Designing a minibinder against a Sphingomonadaceae anti-sigma-factor antagonist

Target, the anti-sigma-factor antagonist: MIWAASSSARGPVGRPAGDIGDDAREAFLVHLREGVAAAAAGDGEFVVDLSAVEHISATALMALTIARKEAITSDVKIVLARPNPAIREVLEISRYQLIFDIVDDLDADGG

Starting design, a 65-residue minibinder: LSEEEKEFIEYLKEQQKEAKKEIKEYEKLYKKAGGKNREEIRKQIKKIKKQYSVLEKIKKKIRNQ

This is the structural model for those sequences.
């Protein structure tokens, strides 16, 4: 897994790339925590751009849930953006659409 | 299990509990529904049952590692 950090009009953007497998879980969580911290220092919104993610494992999904819980305590909203159809299916089967805003582009309101 | 794994397992358990409640509500609607509405309700029940099964598999994977 490769991680690219950037900024958008909505705030900090994290863009993981490739396979987020079990072996990448800890690194994924570290990057998520850094993004949450950056958003907390700003306007309170952190965007995770999933457009380059090809696979995400069940234990890597755990990092998203942990980061969300910590984000709530910091008044940070995590937005998941641009999952491909396979990743969207994984998110929906795991019921993540119930706790995350999942959007189709980086400038969308969420939803 | 780590604290992170324990927290995630609690999340998965909570989602399974909510999924069971949703299934029960849809089953009530299914008994009252007719025609095309029954088919749509059946599809939703099947989807939620699949979600429940996937969440159970994830819990087992975490507990076995």
């Amino acid at each position: 897994m490769i991680w690219a950090a950037s900024s958008s009009a909505r705030g900090p953007v994290g863009r993981p790339a490739g396979d987020i497998g079990d072996d990448a879980r800890e690194a994924f969580l570290v990057h998520l925590r850094e993004g949450v911290a950056a958003a907390a220092a700003g306007d309170g919104e952190f965007v995770v751009d999933l457009s380059a993610v090809e696979h995400i494992s069940a234990t890597a999904l755990m990092a998203l849930t942990i980061a969300r819980k910590e984000a709530i305590t910091s008044d940070v909203k995590i937005v998941l953006a641009r999952p491909n159809p396979a990743i969207r299916e994984v998110l929906e089967i795991s019921r993540y659409q119930l706790i995350f805003d999942i959007v189709d582009d980086l400038d969308a309101d969420g939803g | 299990l780590s604290e992170e794994e324990k927290e995630f397992i609690e999340y998965l358990k909570e989602q399974q509990k909510e999924a069971k409640k949703e299934i029960k509500e849809y089953e009530k609607l299914y008994k009252k529904a007719g025609g095309k509405n029954r088919e749509e309700i059946r599809k939703q029940i099947k989807k939620i049952k699949k979600q429940y099964s996937v969440l159970e598999k994830i819990k087992k994977k975490i507990r076995n590692q």

The site is mostly helical. Target Ala58, Leu61, Met62, Ile93, Tyr96 and Ile99 offer a largely nonpolar surface, accompanied by charged Asp22, Lys69, Glu89 and, in a loop, Arg95. The binder meets it with two helices.

All structures and binding effects here are computed rather than measured, and may be mistaken. Each candidate makes a substitution in the binder and is compared with the best design so far, which is replaced only by an improvement.

Q: Would changing Glu4 to Asp improve the starting design?

A: No, it is predicted to be a lateral change. In helix 1, Glu4 forms a salt bridge with target Arg33 and rests against target Ile66. The shorter Asp keeps only the Ile66 contact, suggesting that the bridge is dispensable.

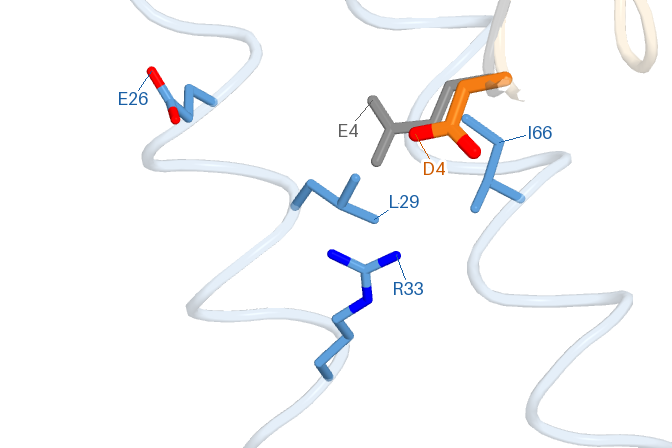
Glu4 to Asp, with the old side chain gray, the new one orange, and target residues including Arg33 and Ile66 blue. Each close-up shows one of several predicted models, with close polar atoms joined by dashes; some don't hold up in repeat predictions, and the text doesn't count them.

Q: Does Leu55 to His give the target a stronger partner?

A: No, an equivalent one is predicted. Leu55, in helix 2, lies against target Ser94. His keeps that contact, reaches target Arg95 and hydrogen-bonds to the backbone of target Ile93, while binder Tyr11 gains a bond to the Ser94 backbone. The cost of burying a polar ring may offset these gains.

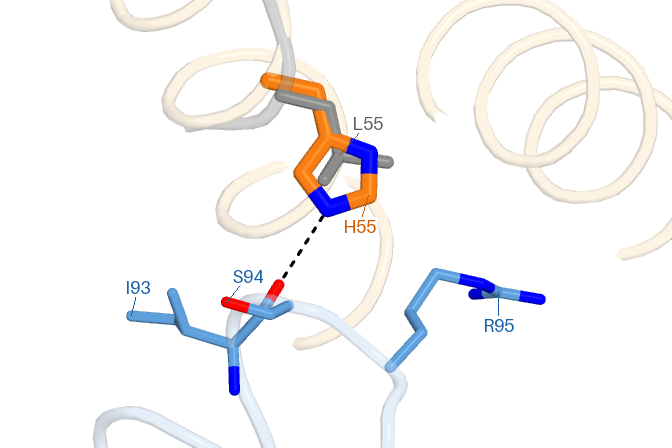
Leu55 to His, beside target Ile93, Ser94 and Arg95.

Q: What is the binding outcome of Gln15 to Glu?

A: Predicted binding is impaired. Gln15, in helix 1, hydrogen-bonds to target Arg95. Although a negative charge might seem to suit arginine, this candidate cannot be placed reliably on the target, so contacts do not explain the preference for the neutral amide.

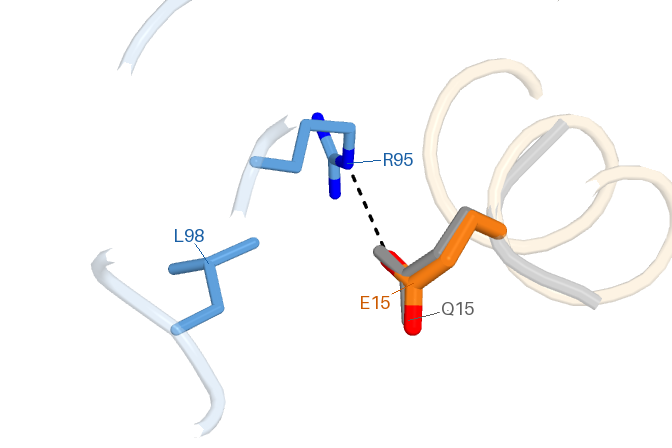
Gln15 to Glu, with target Arg95 and Leu98.

Q: Would you expect Ile62 to Val to destabilise the complex?

A: No, predicted stability stays about the same. Binder Ile62, in helix 2, only grazes target Thr59, and the smaller Val makes no lasting contact. At this stage there seems to be little to lose.

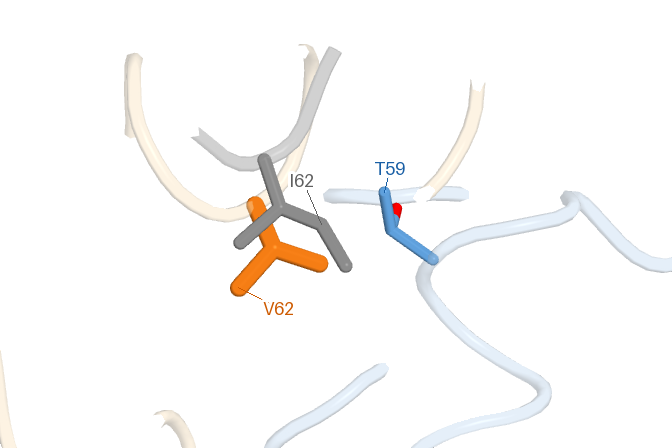
Ile62 to Val, near target Thr59.

Q: Does Phe8 to Leu strengthen, weaken or preserve binding?

A: It weakens binding, by this prediction. From helix 1, Phe8 nestles among target Leu61, Met62 and Thr65. With Leu, no dependable binding arrangement emerges. Leu is hydrophobic too, but probably covers this patch less well than the broad, flat ring.

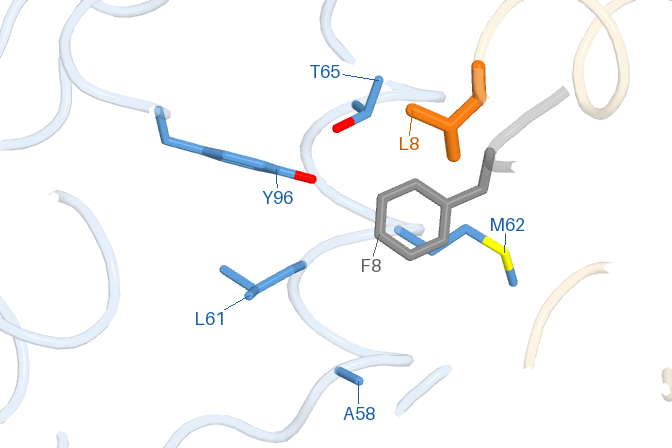
Phe8 to Leu, facing target Leu61, Met62 and Thr65.

Q: Would changing Glu22 to Leu improve on the best design so far?

A: No, a setback is predicted. Binder Glu22, in helix 1, forms a salt bridge with target Arg95. Leu cannot do so, and the candidate's placement becomes uncertain. The charge may help position this version of the binder, or a greasy residue may be unwelcome here.

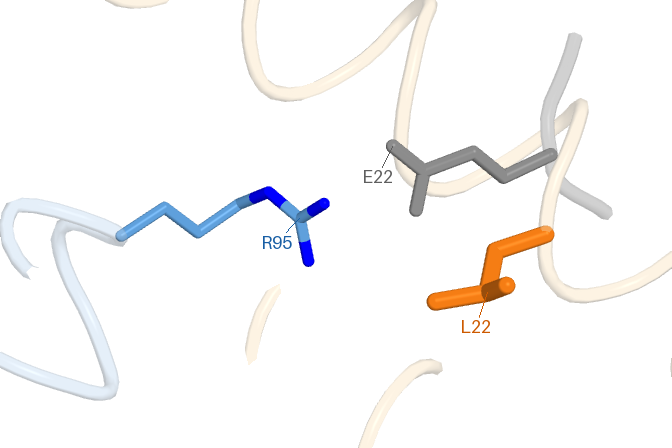
Glu22 to Leu, with target Arg95.

Q: Does Phe8 to Ile make the binder a stronger partner?

A: No, a weaker one is predicted. The ring that meets target Leu61, Met62 and Thr65 gives way to a smaller, branched side chain, and the complex has no convincing geometry. As with Leu, being hydrophobic appears insufficient.

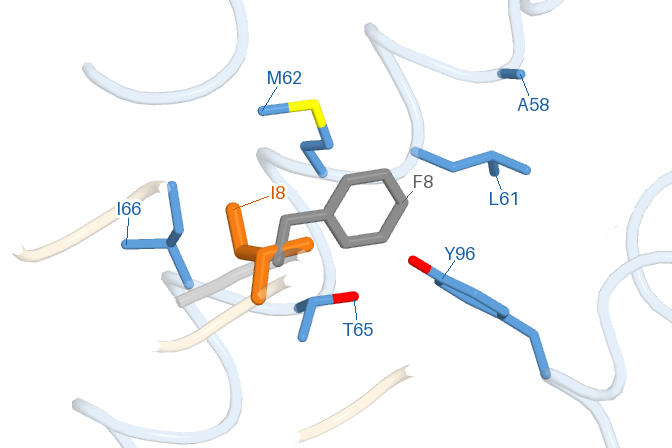
Phe8 to Ile, with target Leu61, Met62, Thr65 and Ile66.

Q: How does binding fare with Gln51 to Ile?

A: It is predicted to be impaired. Gln51, in helix 2, lies against target Ile93 and Arg95, and hydrogen-bonds to Arg95 and the backbone of target Glu92. The Ile side chain cannot make such bonds, which may be why this candidate finds no clear seat on the target.

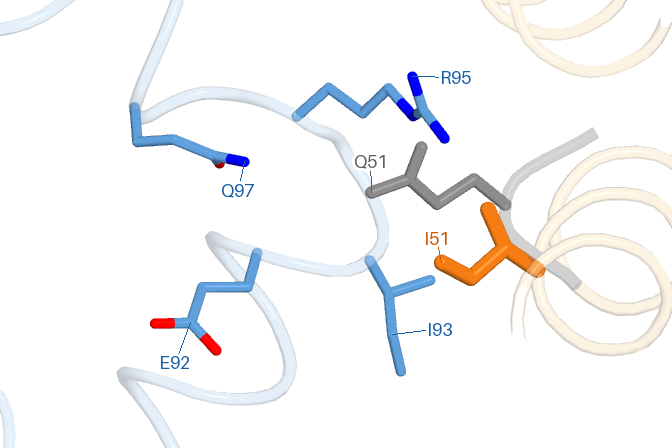
Gln51 to Ile, beside target Glu92, Ile93 and Arg95.

Q: Is Glu18 to Gln likely to destabilise the complex?

A: No, stability is expected to stay about the same. Both side chains merely brush target Arg95 from helix 1, so this charge seems to contribute little. The starting design remains the best so far.

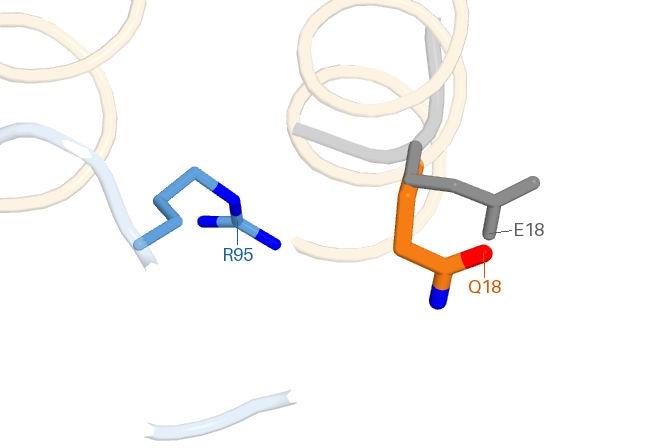
Glu18 to Gln, near target Arg95.

Q: What is your estimate for Ile48 to His: stronger, weaker or preserved binding?

A: Stronger, by this prediction, and His48 is carried forward. Like Ile, it only skims target Arg95 from helix 2, so its own contacts do not explain the gain. Elsewhere, binder Tyr11 gains hydrogen bonds to the backbone of target Ser94 and Arg95 while leaving target Thr65, and binder Lys50 gains a salt bridge with target Glu89. The bridges from binder Glu4 to target Arg33 and binder Glu22 to target Arg95 disappear. The benefit may come from a shift in how the binder sits.

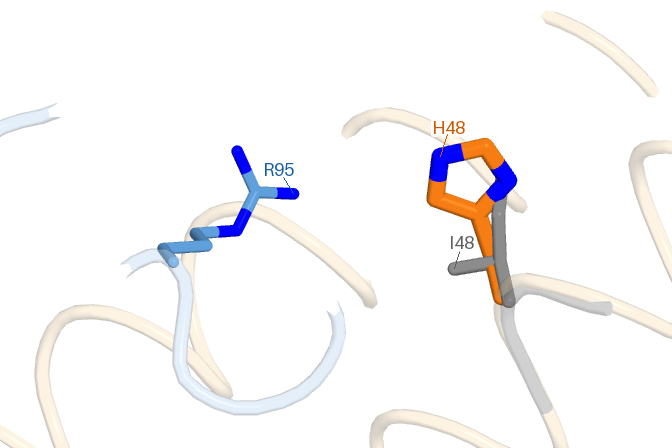
Ile48 to His, near target Arg95, with the old binder laid onto the new pose.

Q: Would swapping in the Glu7 to Phe candidate be an improvement?

A: No, the prediction is a lateral change. In helix 1, Glu7 has a salt bridge with target Lys69, whereas Phe leans against target Thr65 and Lys69. Binder Glu4 regains its bridge, and binder Lys50 and Leu55 add packing. These gains may simply balance the lost charge pair.

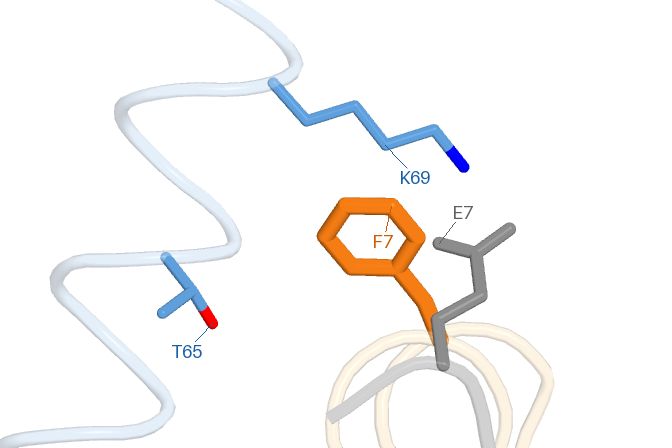
Glu7 to Phe, beside target Thr65 and Lys69.

Q: Does Tyr11 to Phe offer the target a stronger partner?

A: No, a weaker one is expected. This helix 1 ring still meets target Tyr96 and Ile99, and now Thr65 too, but without the hydroxyl it loses the hydrogen bonds to the backbone of target Ser94 and Arg95. Those bonds appear to be worth more than the added packing.

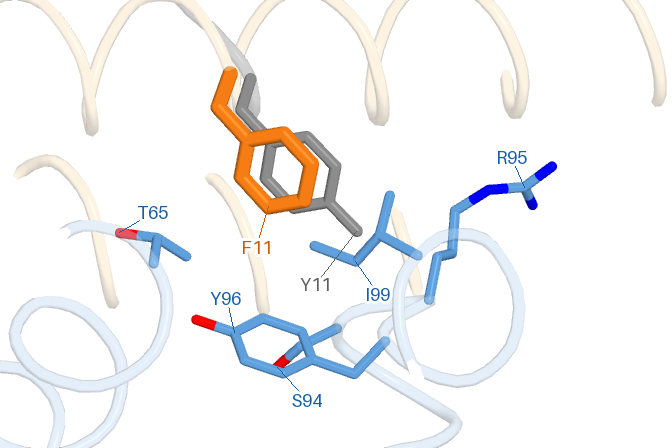
Tyr11 to Phe, among target Thr65, Ser94, Arg95, Tyr96 and Ile99.

Q: How would you characterise binding after Phe8 to Met?

A: It is predicted to be greatly impaired. The fit of Phe against target Leu61, Met62 and Thr65 gives way to an uncertain placement of the binder. Flexible Met probably cannot reproduce the shape of a rigid ring.

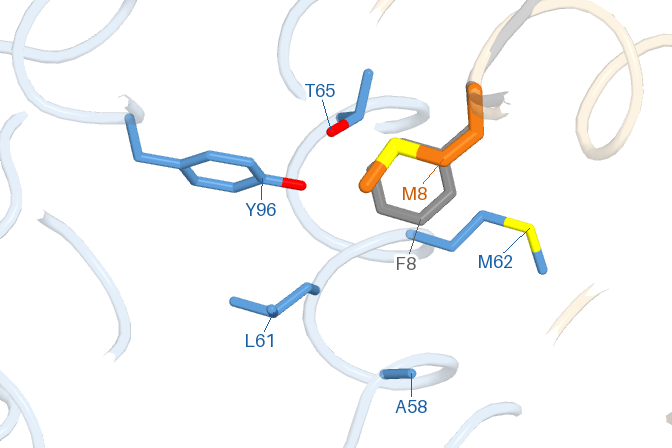
Phe8 to Met, facing target Leu61, Met62 and Thr65.

Q: Would you expect Phe8 to Trp to destabilise the complex?

A: Yes, a large destabilisation is predicted. Trp is aromatic like Phe, yet it yields no trustworthy arrangement on the target. Its larger ring system may be too bulky for the space by target Leu61, Met62 and Thr65.

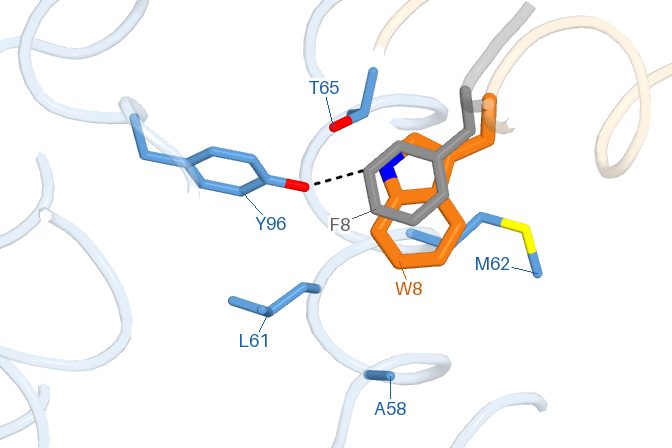
Phe8 to Trp, with target Leu61, Met62, Thr65 and Tyr96.

Q: Does Ile62 to Leu strengthen, weaken or preserve binding?

A: It weakens binding, by this computed estimate. In the best design so far, binder Ile62 now sits against target Ala58, Thr59 and Met62. Leu hardly reaches Thr59, and binder Lys61 loses contact with Ala58. The branching of Ile seems to suit this surface. The tolerated Val shares that branching, though it was tried when this position made little contact.

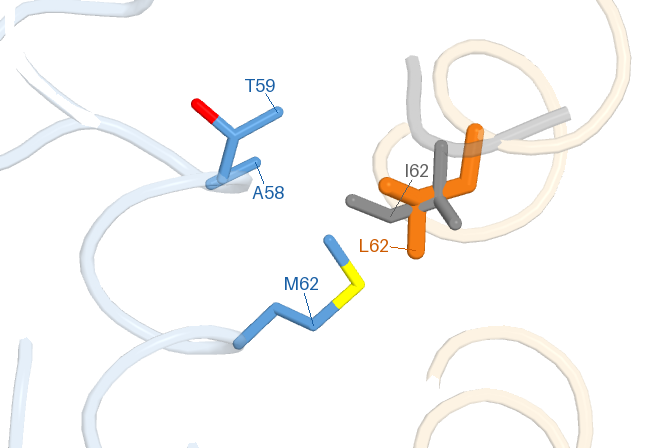
Ile62 to Leu, beside target Ala58, Thr59 and Met62.

Q: Would changing Lys61 to Ile improve on the best design so far?

A: Yes, an improvement is predicted, and Ile61 is carried forward. Binder Lys61, in helix 2, forms a salt bridge with target Asp22 and touches target Ala58. Ile gives up the bridge and keeps the contact. A compact nonpolar side chain may suit the alanine methyl group better than a flexible, charged one.

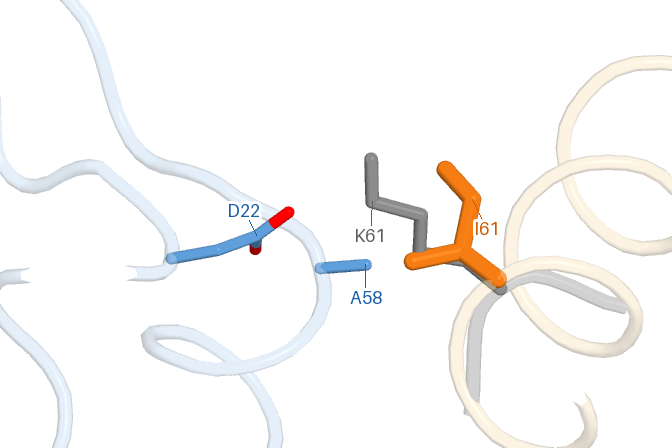
Lys61 to Ile, with target Asp22 and Ala58.

Q: Does Lys50 to Arg give the target a stronger partner?

A: No, an equivalent one is predicted. Either residue reaches from helix 2 to form a salt bridge with target Glu89, so the shape of the positive group appears to matter little.

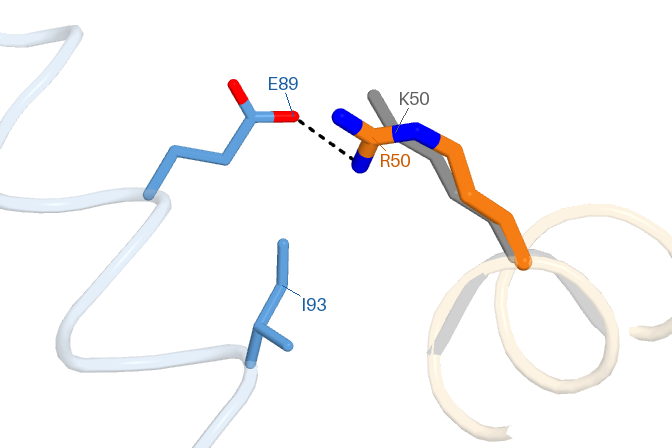
Lys50 to Arg, near target Glu89 and Ile93.

Q: What is the binding outcome of Ile58 to Tyr?

A: Predicted binding improves, and Tyr58 is carried forward. Binder Ile58, in helix 2, contacts target Ala58, while Tyr also reaches target Leu61. Wider coverage of this nonpolar patch plausibly helps. Binder Glu4 also no longer sits close to the like-charged target Glu70, which may ease repulsion.

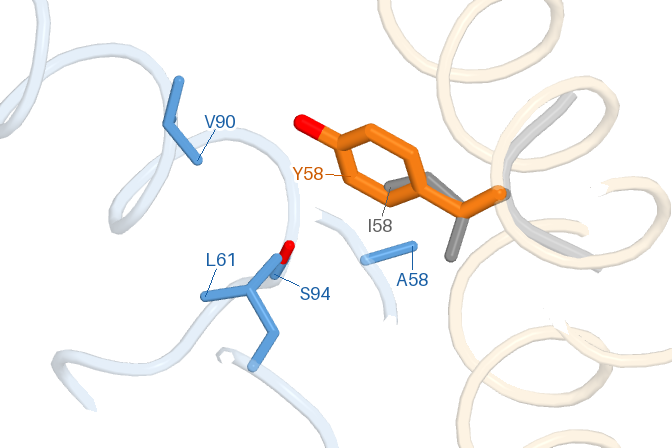
Ile58 to Tyr, among target Ala58, Leu61, Val90 and Ser94.

Q: With binder Tyr58 and Ile61 in place, would Phe8 to Trp destabilise the complex?

A: Yes, destabilisation is predicted. This time Trp keeps the contacts of Phe, adds target Ala58 and hydrogen-bonds to target Tyr96, while binder Gln15 gains a bond to target Arg95. However, binder Leu55 loses target Ile93, binder Ile62 loses target Ala58, and binder Glu4 again approaches target Glu70. Binder Gln51 also moves its hydrogen bond from the backbone of target Ile93 to that of Glu92. The bigger ring seems to fit at the expense of the wider interface.

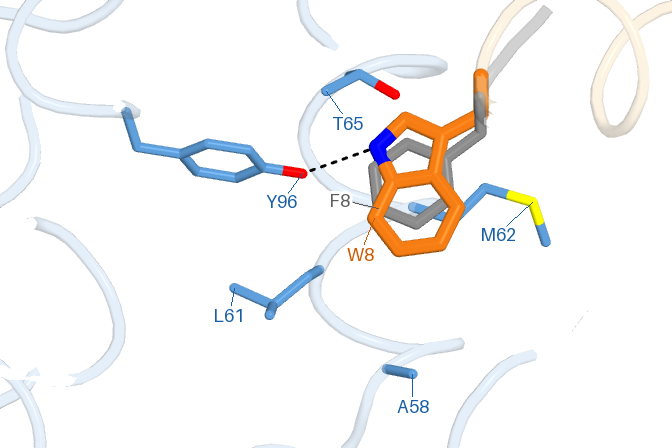
Phe8 to Trp, among target Ala58, Leu61, Met62, Thr65 and Tyr96.

The overall best design combines Ile48 to His, Lys61 to Ile and Ile58 to Tyr. It is predicted to bind far better than the start, and its interface is modelled with confidence.

Final design: LSEEEKEFIEYLKEQQKEAKKEIKEYEKLYKKAGGKNREEIRKQIKKHKKQYSVLEKYKKIIRNQ

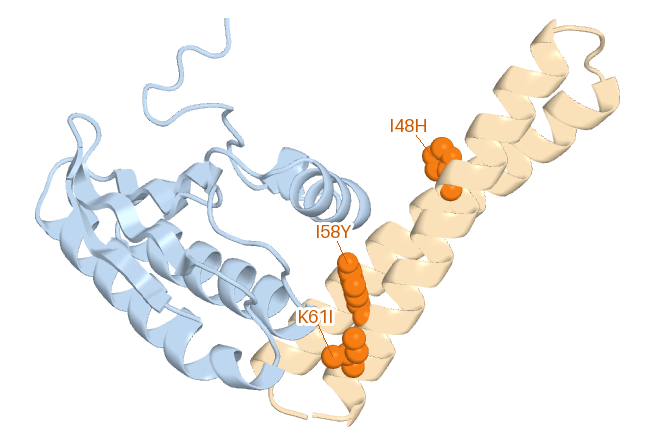
The final complex, with the target pale blue, the binder pale orange, and substituted binder side chains His48, Tyr58 and Ile61 as orange spheres.

On binder helix 1, the predictions favor Phe8 against target Leu61, Met62 and Thr65, and Tyr11 with its ring against target Tyr96 and Ile99 and its hydroxyl bonded to the target backbone. Around target Ile93 and Arg95, they favor the neutral amides of binder Gln15 and Gln51, along with His48, whose benefit seems indirect. Either Lys or Arg at binder position 50 pairs with target Glu89. Toward the end of helix 2, they favor covering the nonpolar surface around target Ala58 with binder Tyr58, Ile61 and Ile62.

The predictions argue against aliphatic or larger replacements for binder Phe8, removing the Tyr11 hydroxyl, and placing Glu at 15, Ile at 51, or Leu at 22 or 62. Salt bridges from binder positions 4, 7 and 61 appear negotiable, and extra contacts at one position are a poor guide when the rest of the interface shifts to accommodate them.